Designing a nanobody against a Campylobacter RelE/ParE toxin

Our target was a RelE/ParE family toxin from a Campylobacter toxin-antitoxin system, with this sequence: MNYEIIIDTKPNSFLKKLAKTTPKDFNKIDGFLKRLESIQEPLKLPNCTKLVAFSDNRYRWRLGNHRIIAIIAKNQIQIIHIAKRDEKTYG

Our starting binder, a nanobody numbered sequentially along its chain, was this: QVQLQESGGGLVMTGGSLRLSCAVSGRTFSSLAVAWFRQAPGKEREFVSGMIVRIGLPYSADSVKDRFTISRDKTKNTVYLQMNSLKPEDTAVYYCAARNKNLGPGEWPVENLEYWGQGTQVTVSS

Computed backbone of the complex, before any changes:
């Protein structure tokens, strides 16, 4: 089973802005989050990479022009950062 | 399947307040766009306020945006409509509606909503 998606304040504000300015990109990210909630092994998706430099079980998905970074707990995917791929690498 | 149940309607004096609740069944709550519509006697159903639930992004009709506030509680799978400074022209049946797909600005006509509650009566007396 399945993870609950939790979105921290900063990425949530990013998504609110994106929904107003670039709805196509917002809908793509939102659709991906829906998928993460429904699939059995979201960490095994081909666009997923574990960020091994961190000790806190941190993962990244690359999605179109964006990257999504989360900390994974037992039943939760905590989204801590969303950014365009042109921005500084977040590690 | 999405099921919606409204509550909180009733009789209130002009200038008063009510809070409507829309309980949403199932695990799809965060995936929904949820909206309140209302229908006064002899009128068509009209958009009041809506929300992209996952991110808490509200949209409101101009006629109510200064008096009504939409919110959600993800732990209770519930969307609220706080109605303040009520006027007789707010008298209507209020419906909760939802769609399992996001809606943007100006995308809240009745035909875009897939699931509907049975409605709750709000009556504002002079």
């Amino acid at each position: 089973m399945n993870y609950e998606i939790i979105i921290d304040t900063k990425p949530n504000s990013f998504l609110k802005k994106l929904a107003k300015t670039t709805p196509k990109d917002f809908n793509k990210i939102d659709g991906f989050l829906k998928r993460l909630e429904s699939i059995q092994e979201p960490l095994k998706l081909p666009n997923c990479t574990k960020l091994v430099a961190f000790s806190d079980n941190r993962y990244r998905w690359r999605l179109g022009n964006h990257r999504i970074i989360a900390i994974i707990a037992k039943n939760q995917i905590q989204i801590i950062h969303i950014a365009k791929r042109d921005e500084k690498t977040y590690g | 399947q999405v099921q919606l149940q409204e509550s909180g309607g009733g009789l209130v004096m002009t200038g008063g307040s009510l809070r409507l609740s829309c309980a949403v069944s199932g695990r799809t709550f965060s995936s929904l766009a949820v909206a309140w519509f209302r229908q006064a006697p002899g009128k068509e159903r009209e958009f009041v306020s809506g929300m992209i639930v996952r991110i808490g992004l509200p949209y409101s009709a101009d006629s109510v945006k200064d008096r009504f506030t939409i919110s959600r509680d993800k732990t209770k799978n519930t969307v609220y409509l706080q109605m303040n400074s009520l006027k007789p022209e707010d008298t209507a049946v209020y419906y909760c509606a939802a769609r399992n797909k996001n809606l943007g600005p100006g995308e809240w006509p009745v035909e875009n909503l897939e699931y509907w509650g049975q409605g709750t009566q709000v009556t504002v007396s002079s």

Every structure and effect I describe came from computer prediction, and none was confirmed by experiment.

The first step was p.Ser30Thr in the binder's CDR1, where the serine only grazed the target's Glu37. Predicted target engagement was comparable to that of the parent, meaning the best design so far. Threonine grazed Glu37 too, so its extra methyl group seemed to add little, and we kept serine.

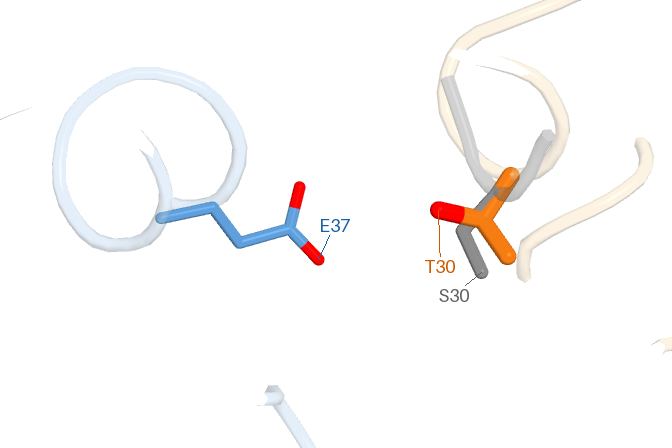
The p.Ser30Thr site near target Glu37, with the old side chain in gray, the new one in orange and the target in blue. Each close-up shows one of several predicted models, with close polar atoms joined by dashes; the text counts only contacts that most of the models share.

Next came p.Gly104Phe in CDR3, at a glycine with no consistent contact with the toxin. The mutation was predicted to benefit binding. The new ring lay against the target's Ala19, Pro23, Phe26 and Asn27. That helical patch is largely nonpolar, and phenylalanine probably buried surface that glycine, lacking a side chain, could not reach. This design became the parent.

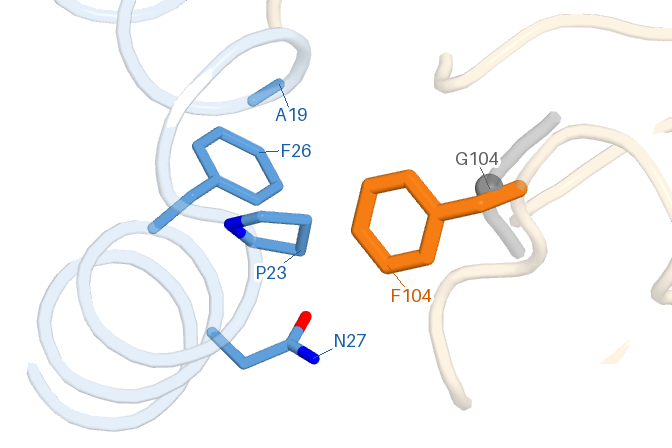
The p.Gly104Phe site with target Ala19, Pro23, Phe26 and Asn27.

In CDR2, p.Arg54Tyr replaced an arginine that rested against the target's Ile7 and Leu33 and formed salt bridges with Asp30 and Glu37. Predicted binding afterward was far weaker, and the variant had no reliable placement on the toxin. Arginine offers a long hydrocarbon stem for nonpolar neighbors and a positive tip for acidic ones. Tyrosine cannot supply that charge, which may be why it fell short. Arg54 stayed.

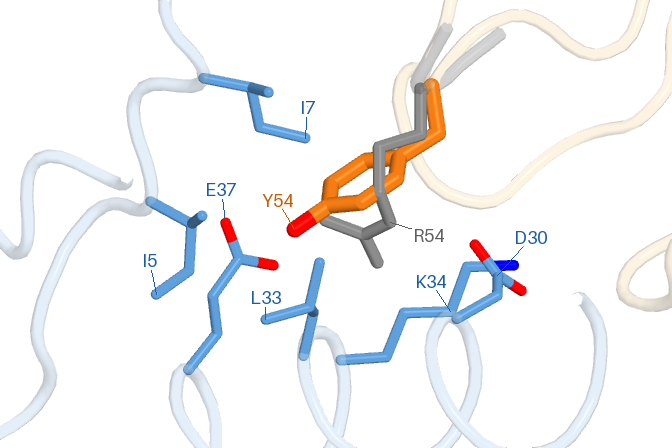
The p.Arg54Tyr site with target Ile5, Ile7, Asp30, Leu33, Lys34 and Glu37.

We then paired p.Ile52Pro in CDR2 with p.Phe104Leu in CDR3. Both original residues touched the target's Phe26, and Phe104 also covered Ala19, Pro23 and Asn27. Given these mutations, the binder was expected to bind far worse, and its position became uncertain. Proline could have distorted CDR2, or leucine could have covered the patch poorly. We could not separate the two, and neither was kept.

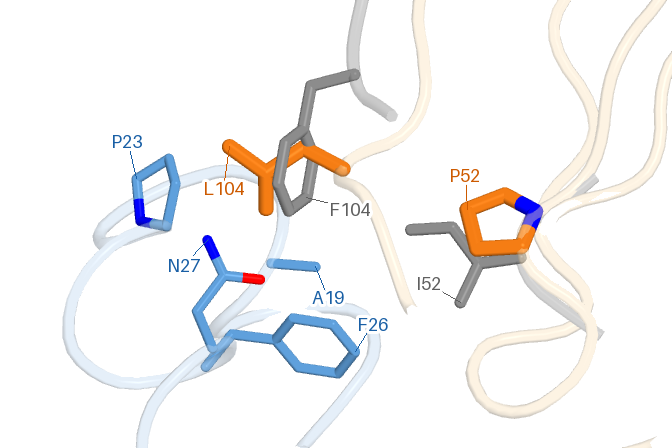
The p.Ile52Pro and p.Phe104Leu variant laid onto the parent's pose, with target Ala19, Pro23, Phe26 and Asn27.

Back in CDR1, p.Ser31Ala changed a serine that leaned on the target's Lys34 and hydrogen-bonded to it through the backbone. The prediction classed this mutation as affinity-neutral. Alanine preserved both interactions, suggesting that the serine hydroxyl was dispensable. The parent remained as it was.

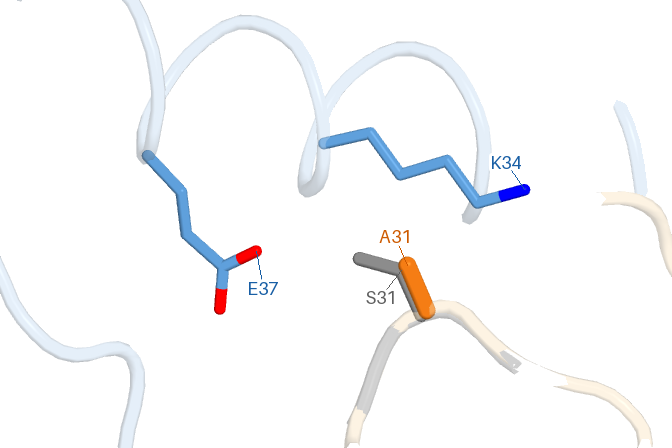
The p.Ser31Ala site with target Lys34 and Glu37.

At the same position, p.Ser31Glu put an acid in place of that serine beside the target's Lys34. Predicted engagement fell far below the parent's, with no dependable binding mode. You might have expected a salt bridge, but the target's Asp30 and Glu37 were also nearby. Since serine and alanine both fitted, glutamate may have been too long, or repelled by those acids. We retained serine.

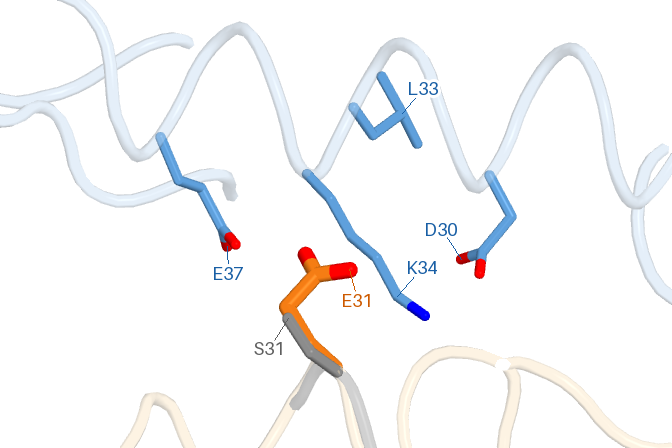
The p.Ser31Glu variant laid onto the parent's pose, with target Asp30, Leu33, Lys34 and Glu37.

The next step combined p.Leu57Gln in CDR2 with p.Asn102Ala in CDR3. Leu57 lay along the target's Lys16, while Asn102 touched Phe26 and hydrogen-bonded to Asn27 and Asp30. The pair was predicted to be highly detrimental to binding, and no convincing complex emerged. One mutation made a nonpolar contact polar and the other shortened a contacting side chain. Either could have been responsible, and we dropped both.

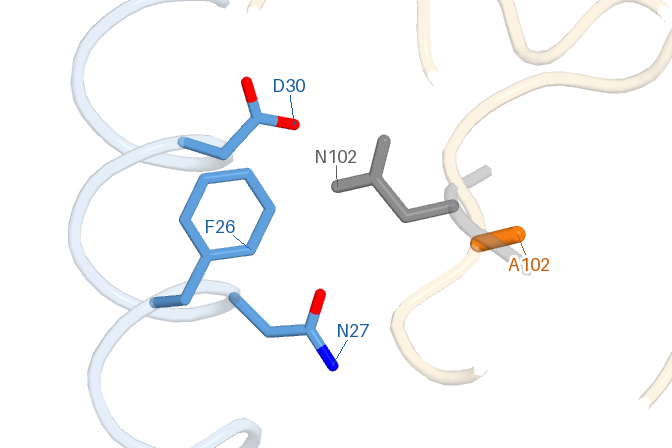
The p.Asn102Ala site in the double mutant, laid onto the parent's pose, with target Phe26, Asn27 and Asp30.

Then p.Asn102Arg changed that asparagine alone, at its site against the target's Phe26, Asn27 and Asp30. Modelled binding was much weaker. The binder shifted, Arg102 touched only Asn27, and the binder's Phe104 lost its hold on Ala19, Phe26 and Asn27. Arginine was probably too large for this spot, despite the acid nearby, and it was not carried forward.

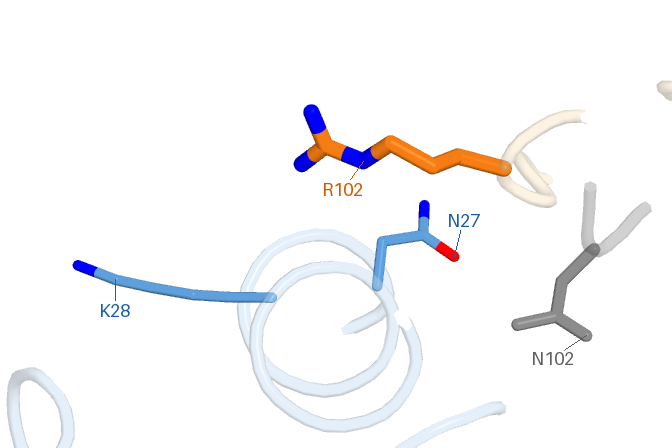
The p.Asn102Arg site with target Asn27 and Lys28, with the parent laid onto the new pose.

With p.Asn102Pro, we again replaced the asparagine that touched the target's Phe26 and hydrogen-bonded to Asn27 and Asp30. This time the binder was expected to bind better. Proline sat against Phe26 and Asp30 without those hydrogen bonds, so they were apparently not essential. Its compact ring may have fitted the surface well while steadying the loop. This became the parent, now carrying Pro102 and Phe104.

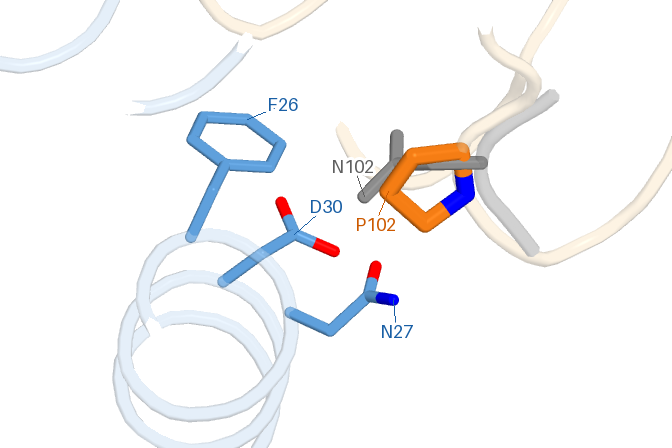
The p.Asn102Pro site with target Phe26, Asn27 and Asp30.

Returning to CDR2, p.Leu57Arg replaced the leucine lying along the target's Lys16. The prediction marked it as strongly affinity-reducing, and the binder had no well-defined position. This stretch of toxin carries Lys16, Lys17 and Lys20, so repulsion was one plausible cause, and the loss of leucine's nonpolar contact was another. We kept leucine.

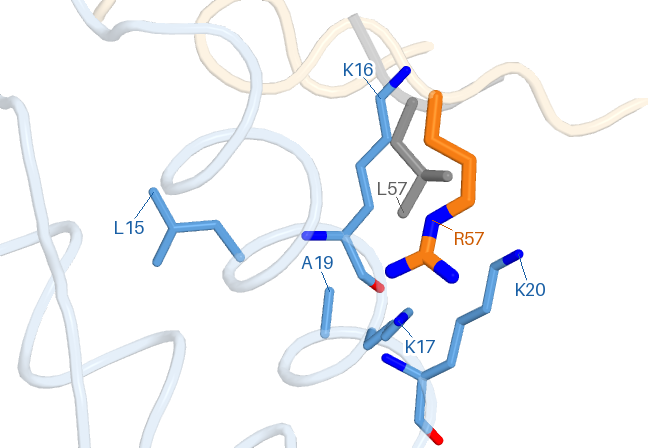
The p.Leu57Arg variant laid onto the parent's pose, with target Leu15, Lys16, Lys17, Ala19 and Lys20.

The opposite charge came with p.Leu57Asp, at the same leucine against the target's Lys16. Computed engagement was greatly reduced relative to the parent. Aspartate still touched Lys16 but formed no salt bridge, and the binder's Ile55 lost its packing against the target's Asn12. Since both charges fared badly, the likelier lesson was that this position needed a nonpolar group against the lysine's hydrocarbon stem. Leu57 stayed.

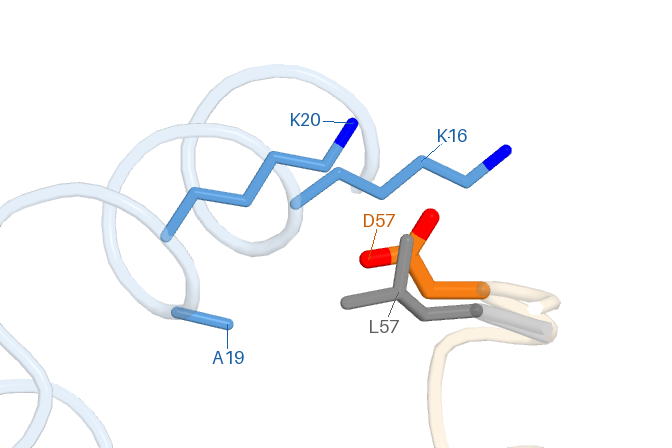
The p.Leu57Asp site with target Lys16, Ala19 and Lys20.

In CDR3, we next combined p.Asn100Asp with p.Pro105Glu. Asn100 made hydrogen bonds to the target's Lys34, including through the backbone, whereas Pro105 had no lasting target contact. Together they were predicted to be beneficial for binding. Asp100 formed a salt bridge with Lys34, and Glu105 made no regular contact. The charge pair was an appealing explanation, but glutamate could also have altered the loop, so the gain belonged to the combination. Both entered the new parent.

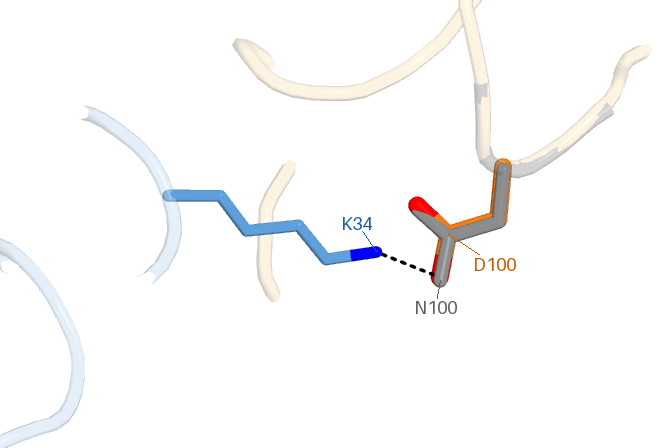
The p.Asn100Asp site in the double mutant, with target Lys34.

The following step, p.Pro58Thr, changed a CDR2 proline that made no persistent contact with the toxin. Predicted binding was about the same. Threonine also stayed clear of the target, and the loop seemed not to depend on proline's rigidity here. We left the parent unchanged.

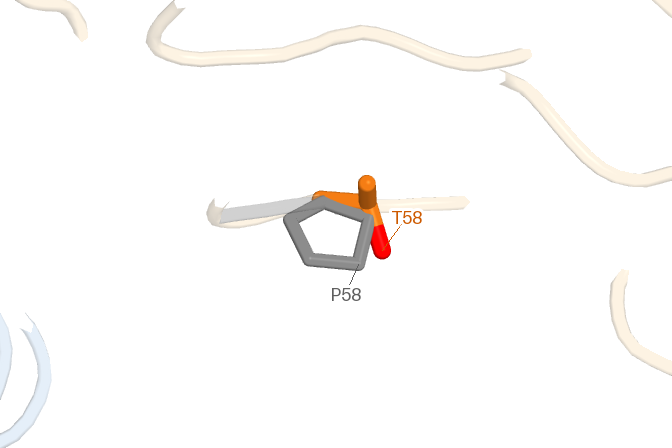
The p.Pro58Thr site, with no target residue close enough to be drawn.

Also in CDR2, we joined p.Ile52Leu with p.Val53Ala. Ile52 rested on the target's Phe26, and Val53 had no stable target contact. With both mutations, the binder was expected to bind much worse, and it could not be placed with confidence. These look like mild substitutions, but each removes a beta-branched side chain that may have helped shape the loop. The contacts could not tell us which mattered, and neither was retained.

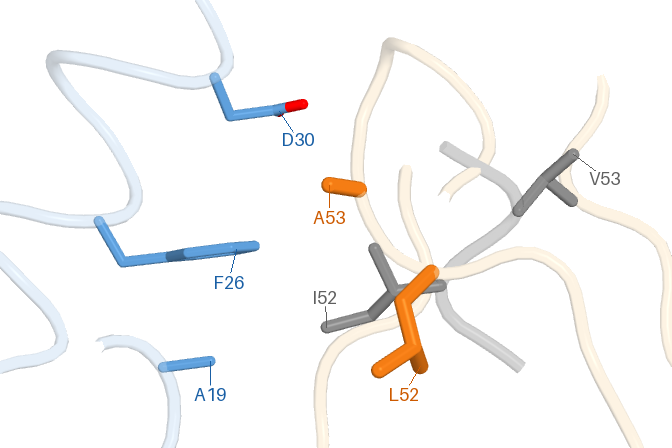
The p.Ile52Leu and p.Val53Ala sites with target Ala19, Phe26 and Asp30.

Then p.Ile52Tyr, on its own, replaced that isoleucine against the target's Phe26. It was classed as affinity-reducing in the prediction. Tyrosine kept the Phe26 contact, touched Asp30 and hydrogen-bonded to it. Elsewhere, the binder's Leu57 reached the target's Lys20, but its Ile55 lost packing against Asn12. The larger ring may have nudged the loop out of its best fit, so added contacts did not make a better design. We kept isoleucine.

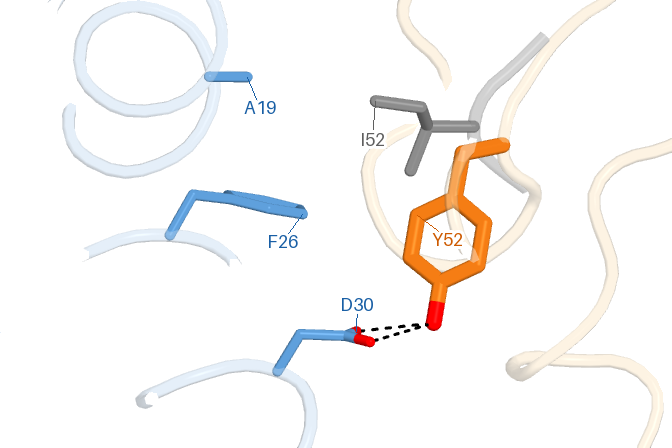
The p.Ile52Tyr site with target Ala19, Phe26 and Asp30.

In CDR3, p.Asp100Ala replaced the aspartate that formed a salt bridge with the target's Lys34. Predicted engagement was lower than the parent's. Alanine held Lys34 only through a backbone hydrogen bond. With Glu105 still present, this supported a contribution from the Asp100 side chain, probably through its charge. Aspartate stayed.

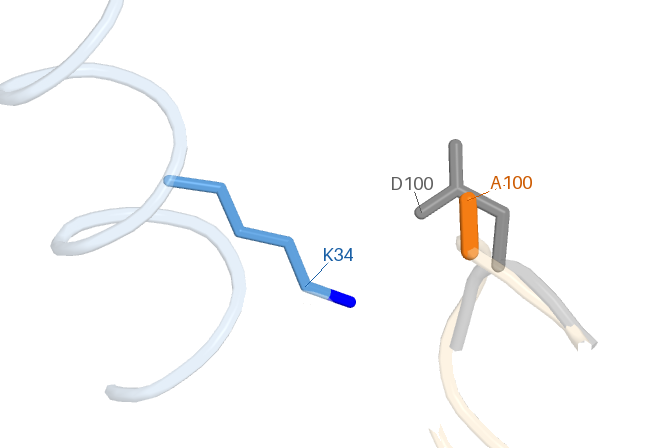
The p.Asp100Ala site with target Lys34.

We then combined p.Leu57Asn in CDR2 with p.Asp100Tyr in CDR3, replacing the leucine against the target's Lys16 and the aspartate paired with Lys34. The combination was predicted to be severely detrimental to binding, and it gave no trustworthy pose. Losing the nonpolar contact and losing the charge both fitted earlier results, though we could not divide the cost between them. Neither mutation was kept.

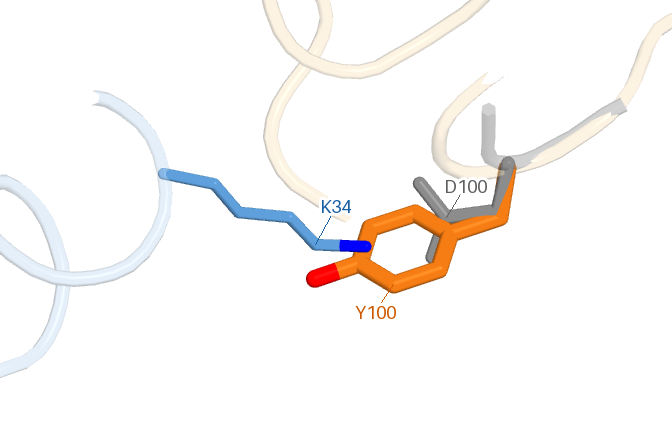
The p.Asp100Tyr site in the double mutant, laid onto the parent's pose, with target Lys34.

The best design overall therefore carried p.Asn100Asp, p.Asn102Pro, p.Gly104Phe and p.Pro105Glu, all in CDR3. It was predicted to bind far better than the starting nanobody, with a confidently modelled interface, and this was its sequence: QVQLQESGGGLVMTGGSLRLSCAVSGRTFSSLAVAWFRQAPGKEREFVSGMIVRIGLPYSADSVKDRFTISRDKTKNTVYLQMNSLKPEDTAVYYCAARDKPLFEGEWPVENLEYWGQGTQVTVSS

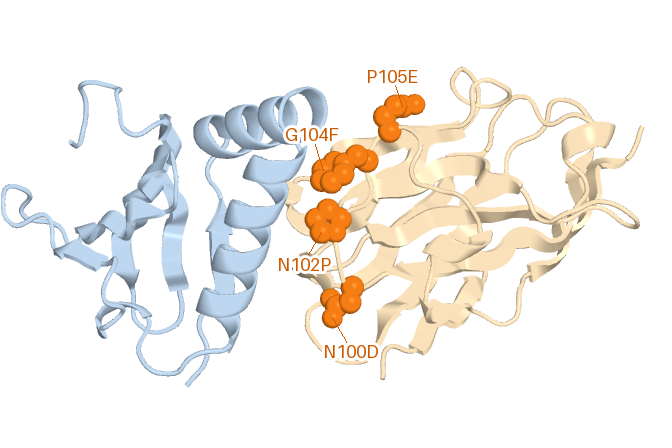
The whole final complex, with the target in pale blue, the binder in pale orange and the side chains that differ from the start as orange spheres.

So what did this target want from a binder? The predictions favored nonpolar cover around the toxin's Phe26: the binder's Ile52, a compact proline at 102, and a phenylalanine at 104 that also spanned the target's Ala19, Pro23 and Asn27. The binder's Ile55, which we never varied, joined that cluster, touched the target's Asn12, Leu15 and Lys16, and made a backbone hydrogen bond to Asn12. Beside it, the binder's position 57 did best with leucine against the target's Lys16.

The predictions also favored charge in particular places. The binder's Arg54 paired with the target's Asp30 and Glu37 while lying against Ile7 and Leu33, and its Asp100 paired with the target's Lys34. Binder position 31, also against Lys34, suited a small residue. Positions 30 and 58 tolerated threonine, and Glu105 was never tested alone. On this computed evidence, you would avoid tyrosine at binder positions 52 and 54, arginine at 102, glutamate at 31, either charge at 57, and stripping the acid from 100.